The starting design is a nanobody directed at a single-stranded DNA-binding protein from Lewinellaceae. Its interfaces are generated by modelling and their binding effects predicted, so neither structures nor outcomes are measured.

Target sequence: MNQLTLIGQVRKPMTYHCTEGGRDMLRFAVATGGTETASNSKAGTTYYPALTEHHCIAWGPAALDLHAHLGKGDRLMINGELHYRTHRNRKGDLQRFAEIYVRGYTYL

Starting nanobody: QVQLQESGGGLVQPGGSLRLSCAASGRIGRILSMSWFRQAPGKEREFVAVAVWSTGSTFYADSVQGRFTVSRDDAKNTVYLQMNSLKPEDTAVYYCAIAILLTRGSAFRYWGQGTQVTVSA

Modelled complex:
């Protein structure tokens, strides 16, 4: 089983592509983790926890729907699959990075 | 709503050429891509070629690579399909499709009515 759930905020830019088979495709990022304020009885303590950005890919009708409806900062719940793609950086090092294949989503 | 008008189909001999056109009109907004598909009798509709407006990229089905060329005219919201070295297996109804982003909350894919291409001796 390969399933994950994310709840987070959409980041710009979103990039429309087509697959080589002519299917609509959208690449976008969802940030999880917090912006948060911690207050005590004296107020004034603020925390800025690290954000994690997740690279998400949607295809077909989902790609068009998401591209049309999502704005910067909108909240989204994603049900998806975790995949890895290998890439060589400019130094020639082999890097793996995560891609989340969107299988379901809910606007929040 | 968007309307697609295909033209340029017809009867041609093997080895010949045709140029298809597809013009989009109506409330287009921003074009994301325009593409060509085809459907032969008794077969499923298949991808032929796509022009992606945002990146300028083009892609082709393996069966037409090197023989067909997709091009566009941004001012006329028109895509073309130049078909060279035509073969009998290219016989099909050719459909134009468009993906658009009109406004937030409005993205659509539209299909044309199709144009017949027949390649026979």
């Amino acid at each position: 089983m390969n399933q994950l759930t994310l709840i987070g905020q959409v980041r710009k830019p979103m990039t429309y592509h087509c697959t080589e088979g002519g299917r609509d495709m959208l690449r976008f990022a969802v940030a999880t983790g917090g912006t948060e304020t911690a207050s005590n009885s004296k107020a004034g303590t603020t925390y800025y926890p690290a954000l994690t950005e997740h690279h998400c890919i949607a295809w077909g009708p989902a790609a068009l729907d998401l591209h049309a409806h999502l704005g910067k900062g909108d909240r989204l719940m994603i049900n998806g699959e975790l995949h890895y793609r290998t890439h060589r950086n400019r130094k020639g090092d082999l890097q793996r990075f995560a891609e989340i294949y969107v299988r379901g989503y809910t606007y929040l | 709503q968007v309307q697609l008008q295909e033209s340029g189909g017809g009867l041609v001999q093997p080895g010949g050429s045709l140029r298809l056109s597809c013009a989009a009109s109506g409330r287009i907004g921003r074009i994301l891509s325009m593409s060509w598909f085809r459907q032969a009798p008794g077969k499923e509709r298949e991808f032929v070629a796509v022009a992606v407006w945002s990146t300028g990229s083009t892609f082709y089905a393996d069966s037409v690579q090197g023989r067909f060329t997709v091009s566009r005219d941004d001012a006329k919201n028109t895509v073309y399909l130049q078909m060279n070295s035509l073969k009998p297996e290219d016989t099909a109804v050719y459909y134009c499709a468009i993906a658009i982003l009109l406004t937030r909350g409005s993205a659509f894919r539209y299909w044309g009515q199709g144009t017949q291409v027949t390649v026979s001796a």

Numbering is sequential along each chain rather than by an antibody scheme. The nanobody's CDR1 and CDR2 lie against the target's strand residues Tyr16 and Cys18, and its framework Phe47 covers the target's turn from Glu20 to Gly22. CDR3 meets a helical patch of the target at Leu64, Ala68 and His69, beside His67, which CDR1 contacts. Nanobody Arg104 and Arg109 form salt bridges with target Asp74 and Asp24, respectively. Each candidate carries one nanobody substitution and is compared with the baseline, the best design so far.

## Candidate 1: Gly105→Asn

Gly105 in CDR3 shares a backbone-to-backbone hydrogen bond with target Ala68. The Gly105→Asn variant is predicted to lose affinity. It has no reliable pose, and a side chain may be hard to accommodate so close to the helix.

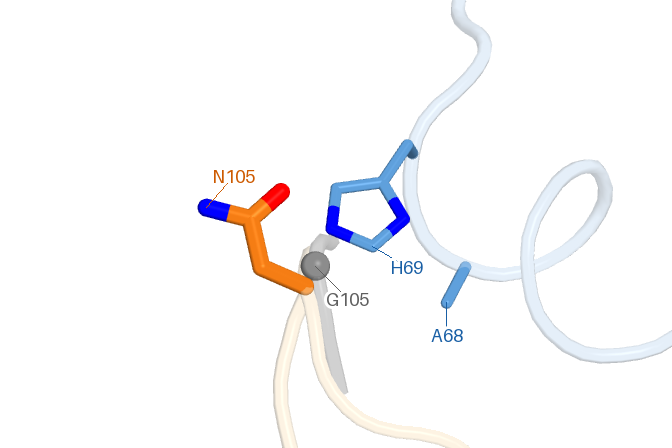
Gly105→Asn beside target Ala68 and His69, with the old side chain gray, the new one orange and target residues blue. The close-ups each come from a single predicted structure, whose polar contacts are dashed; the text goes by what most predictions agree on, which may be fewer bonds.

## Candidate 2: Val50→Thr

Val50 in CDR2 rests against target Cys18. If Val50→Thr is made, the nanobody is expected to bind about equally well, so valine stays. Threonine keeps the contact, probably because it matches valine's shape, and nanobody Gly105 gains a backbone hydrogen bond to target His69.

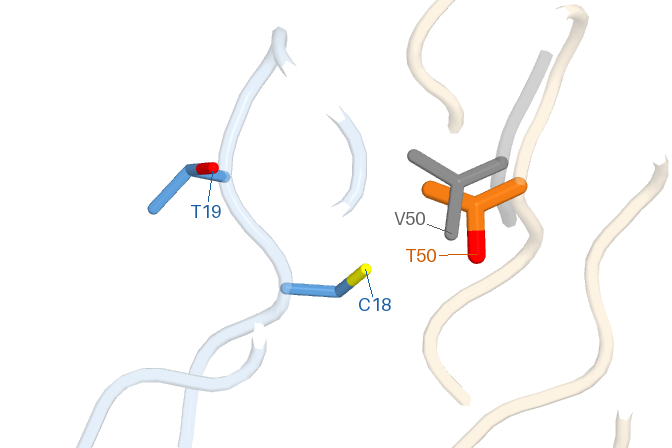
Val50→Thr with target Cys18 and Thr19.

## Candidate 3: Leu102→Arg

Leu102 in CDR3 makes no consistent contact with the target. Here Leu102→Arg lowers predicted binding. The variant's placement is uncertain, and the contacts do not explain the loss.

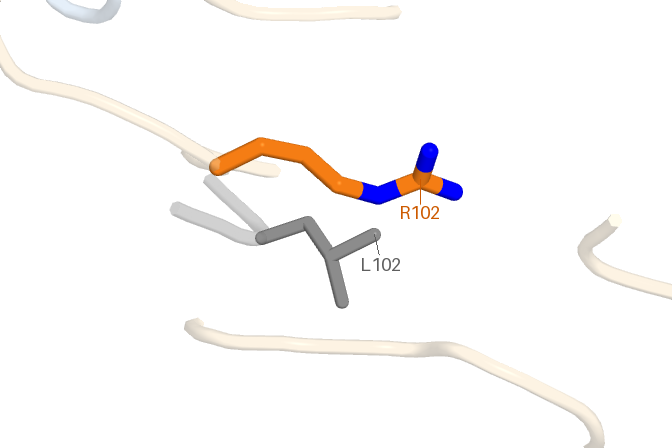
Leu102→Arg overlaid on the baseline pose, with no target residue close enough to draw.

## Candidate 4: Ser33→Thr

Ser33 in CDR1 sits against target Tyr16 and hydrogen-bonds to it. Where Ser33→Thr is made, computed affinity slips. No dependable pose emerges. Threonine retains a hydroxyl, which suggests that its extra methyl group is the obstacle.

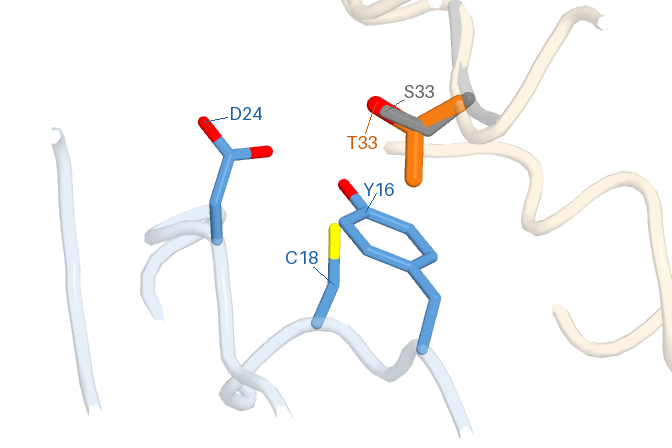
Ser33→Thr overlaid on the baseline pose, near target Tyr16, Cys18 and Asp24.

## Candidate 5: Ser54→Pro

Ser54 in CDR2 hydrogen-bonds to the backbone of target Tyr16. With Ser54→Pro in place, modelled binding is weaker than for the baseline. The binding mode is unresolved, but proline cannot donate a hydrogen bond and may also distort the loop.

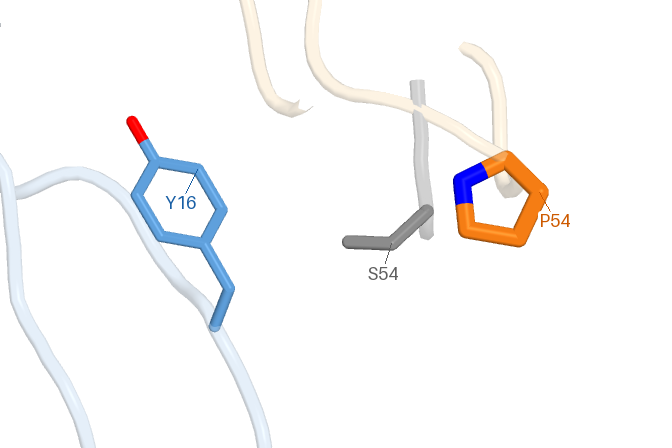
Ser54→Pro overlaid on the baseline pose, near target Tyr16.

## Candidate 6: Phe108→Tyr

Phe108 in CDR3 only grazes target Leu64. The Phe108→Tyr variant is expected to lose affinity. It cannot be placed with confidence, and so marginal a contact does not explain why an added hydroxyl is costly.

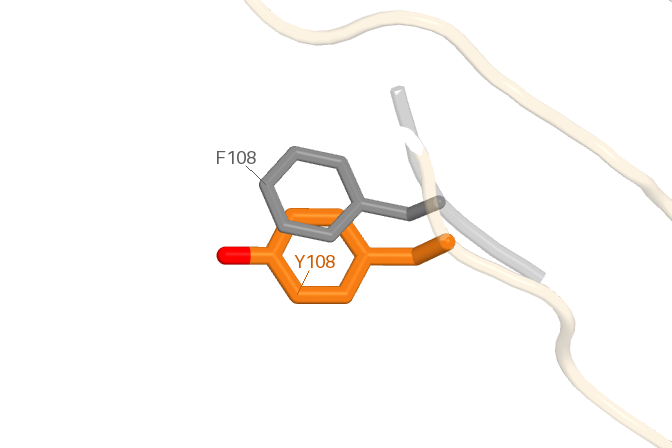
Phe108→Tyr, with no target residue close enough to draw.

## Candidate 7: Val50→Phe

Val50 offers target Cys18 a compact, branched side chain. If Val50→Phe is made, the nanobody is predicted to bind worse. No clear pose results. Since threonine is tolerated, size probably matters more here than strict hydrophobicity.

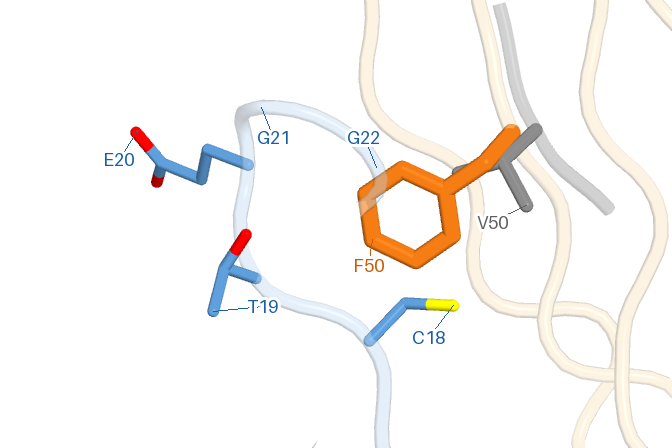
Val50→Phe overlaid on the baseline pose, near target Cys18 through Gly22.

## Candidate 8: Ala107→Ile

Ala107 in CDR3 lies against Leu64 in the target's helix. Here Ala107→Ile lowers computed binding. The variant lacks a trustworthy pose, possibly because its branched side chain holds the loop away from the helix.

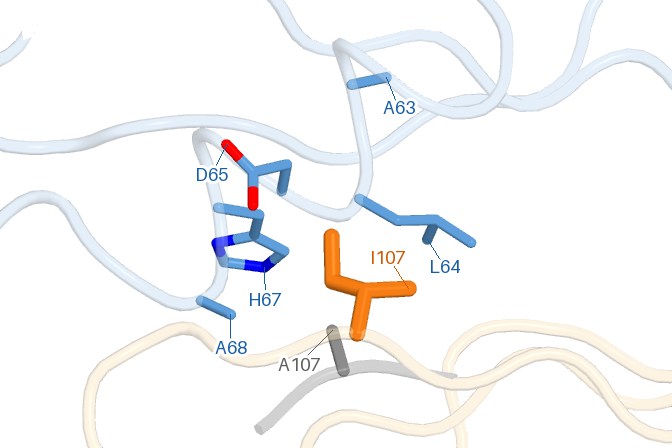
Ala107→Ile overlaid on the baseline pose, near target Leu64, His67 and Ala68.

## Candidate 9: Ser106→Tyr

Ser106 in CDR3 makes glancing contact with target Ala68. Where Ser106→Tyr is made, predicted affinity slips. The arrangement of the complex is uncertain, though an aromatic ring may be too bulky for this stretch of the loop.

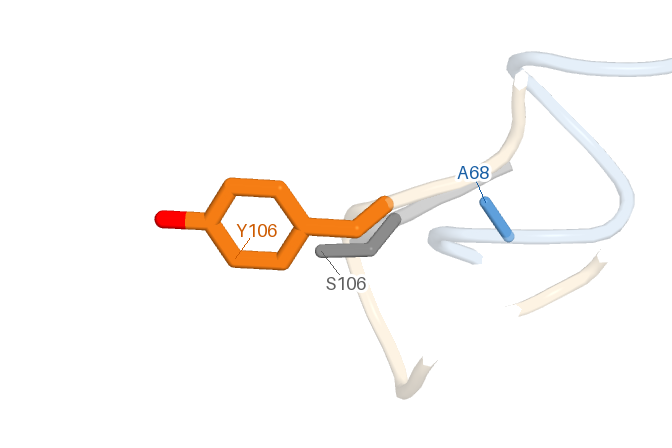
Ser106→Tyr with target Ala68.

## Candidate 10: Phe59→Ile

Phe59 in CDR2 scarcely reaches target Cys18. With Phe59→Ile in place, predicted binding is stronger, and this candidate becomes the baseline. Ile59 packs against Cys18, while nanobody Arg104 stops packing against target His69. A branched aliphatic group apparently fits the small, nonpolar cysteine better than a flat ring does.

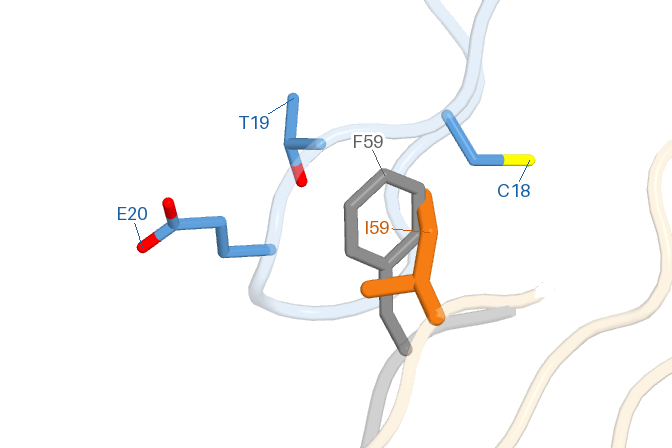
Phe59→Ile with target Cys18, Thr19 and Glu20.

## Candidate 11: Gly105→Ala

In the new baseline, Gly105 only brushes target Ala68 and His69. The Gly105→Ala variant is predicted to lose affinity. Its pose is unreliable. As even a methyl group is unfavorable, the loop may depend on glycine's backbone freedom.

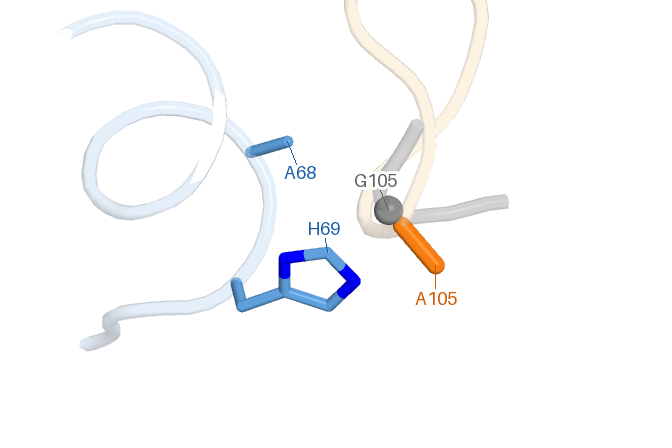
Gly105→Ala with target Ala68 and His69.

## Candidate 12: Ser33→Ile

Ser33 retains its packing and hydrogen bond with target Tyr16. If Ser33→Ile is made, the nanobody is expected to bind far worse. Modelling settles on no pose. Isoleucine adds more bulk than threonine and removes the hydroxyl, which may account for the larger loss.

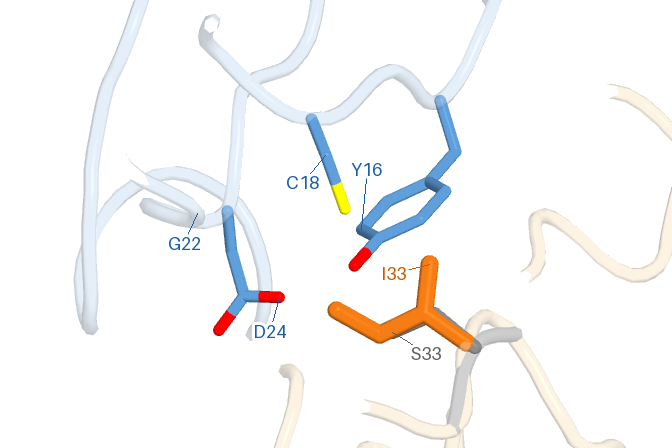
Ser33→Ile overlaid on the baseline pose, near target Tyr16, Cys18, Gly22 and Asp24.

## Candidate 13: Gly105→Gln

Gly105 lies at the edge of contact with target Ala68 and His69. Here Gly105→Gln lowers modelled binding. Gln105 forms a backbone hydrogen bond to His69, so the contacts alone do not explain the decline. Together with asparagine and alanine, it suggests that the loop conformation favors glycine.

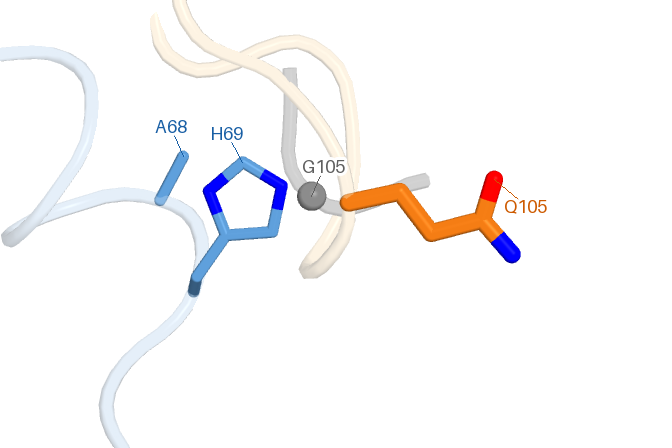
Gly105→Gln with target Ala68 and His69.

## Candidate 14: Val52→Tyr

Val52 in CDR2 nestles against both target Tyr16 and Cys18. Where Val52→Tyr is made, computed affinity falls sharply. No convincing pose remains, probably because the ring overfills the space against the strand.

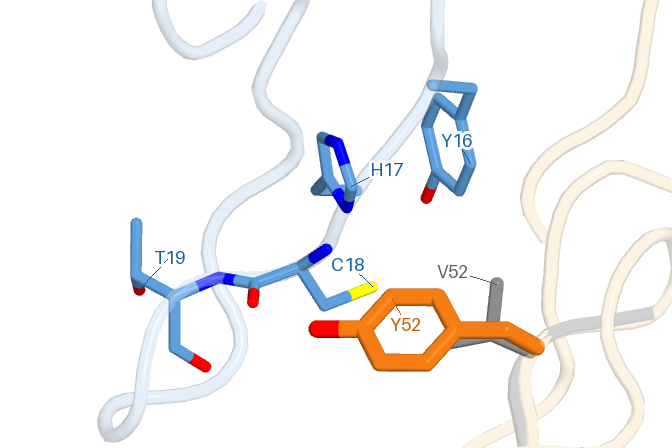
Val52→Tyr overlaid on the baseline pose, near target Tyr16 through Thr19.

## Candidate 15: Leu101→Gly

Leu101 in CDR3 covers target His67 and Ala68. With Leu101→Gly in place, predicted binding is much weaker than for the baseline. The variant has no well-defined placement. Removing the side chain likely sacrifices a hydrophobic anchor on the helix and loosens the loop.

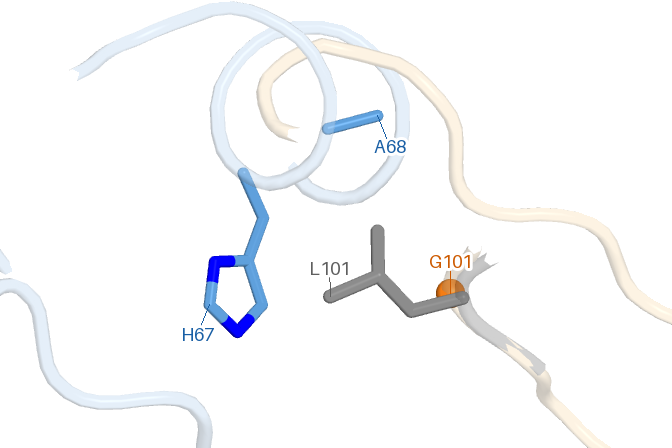
Leu101→Gly overlaid on the baseline pose, near target His67 and Ala68.

## Candidate 16: Leu32→Gln

Leu32 in CDR1 spans strand and helix, touching target Tyr16 and His67. The Leu32→Gln variant is expected to lose much of its affinity. Its pose is doubtful, and a polar amide is probably a poor replacement for leucine against these two rings.

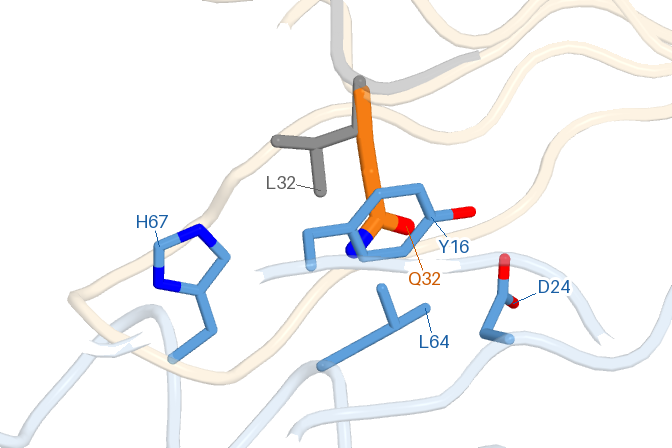
Leu32→Gln overlaid on the baseline pose, near target Tyr16, Asp24, Leu64 and His67.

## Candidate 17: Ala107→Gly

Ala107 presents its methyl group to target Leu64. If Ala107→Gly is made, the nanobody is predicted to bind better, and the substitution joins Ile59 in the baseline. Gly107 only skims target Leu64 and Ala68, so added packing is not the cause. Given the loss with isoleucine, less bulk or more flexibility may help CDR3 settle.

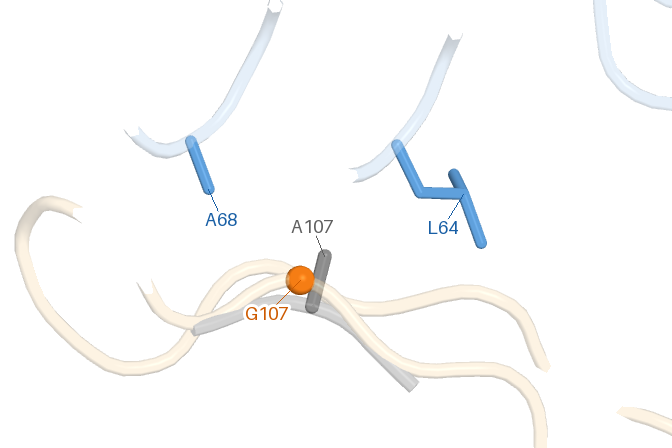
Ala107→Gly with target Leu64 and Ala68.

## Candidate 18: Ala99→Ser

Ala99 in CDR3 makes faint contact with target Tyr16, Asp24 and Leu64. Here Ala99→Ser greatly raises predicted binding and is carried into the baseline. Ser99 hydrogen-bonds to Asp24 and packs against Leu64, while nanobody Arg109 gains a hydrogen bond to the backbone of target Gly22. The hydroxyl probably satisfies the carboxylate while adding little bulk.

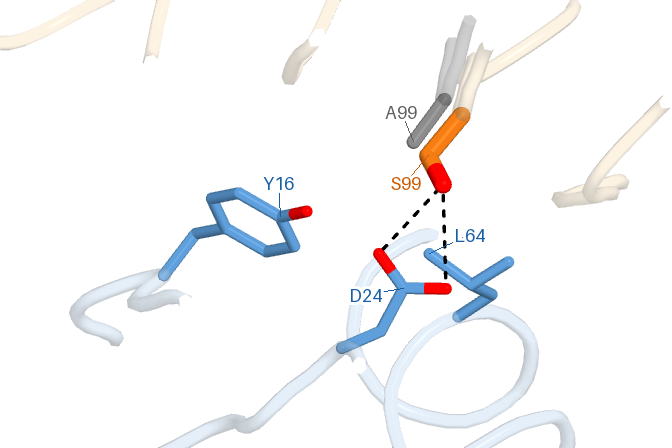
Ala99→Ser with target Tyr16, Asp24 and Leu64.

## Candidate 19: Ser33→Met

Ser33 still contacts and hydrogen-bonds to target Tyr16. Where Ser33→Met is made, modelled affinity drops steeply, and serine stays. No credible pose is found. All three replacements are larger than serine, and the two lacking a hydroxyl fare worst, suggesting a tight, polar site.

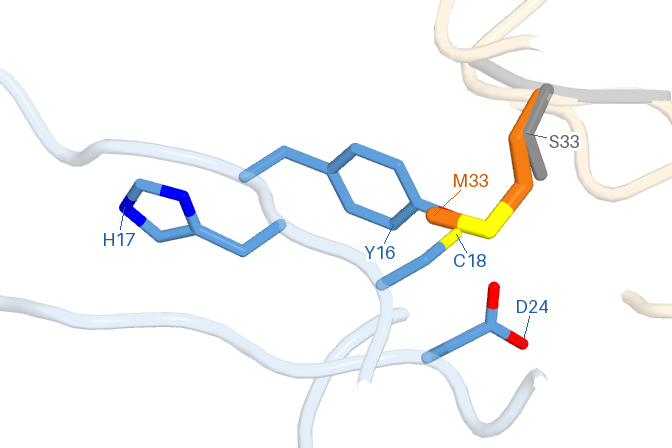
Ser33→Met overlaid on the baseline pose, near target Tyr16, His17, Cys18 and Asp24.

## The resulting design

The best design is candidate 18, which carries Phe59→Ile/Ala99→Ser/Ala107→Gly. It is predicted to bind far better than the starting nanobody, and its interface is modelled with confidence.

Final nanobody: QVQLQESGGGLVQPGGSLRLSCAASGRIGRILSMSWFRQAPGKEREFVAVAVWSTGSTIYADSVQGRFTVSRDDAKNTVYLQMNSLKPEDTAVYYCAISILLTRGSGFRYWGQGTQVTVSA

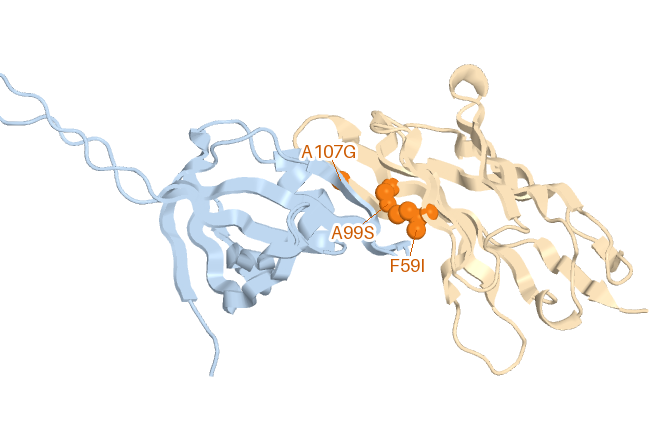
The whole final complex, with the target pale blue, the nanobody pale orange and the side chains that differ from the start as orange spheres.

## What the predictions favor

On the target's strand, the predictions favor close packing by modest side chains. Nanobody Val50, Val52 and Ile59 gather around target Cys18, with threonine tolerated at position 50, and framework Phe37 and Phe47 cover the adjacent turn. Target Tyr16 is best served by the small hydroxyl side chain of nanobody Ser33 and the hydrophobic Leu32, which also reaches target His67.

Target Asp24 favors polar partners, namely a hydrogen bond from nanobody Ser99 and a salt bridge from Arg109. Against the target's helix, the preferred CDR3 has Leu101 as a nonpolar anchor and glycine at positions 105 and 107.

The predictions argue against aromatic rings at nanobody positions 50, 52 and 59, enlarging Ser33, making Leu32 polar, truncating Leu101 and adding bulk at positions 105 to 107. Proline at 54, arginine at 102 and tyrosine at 108 are also disfavored, the last two for reasons the contacts do not reveal.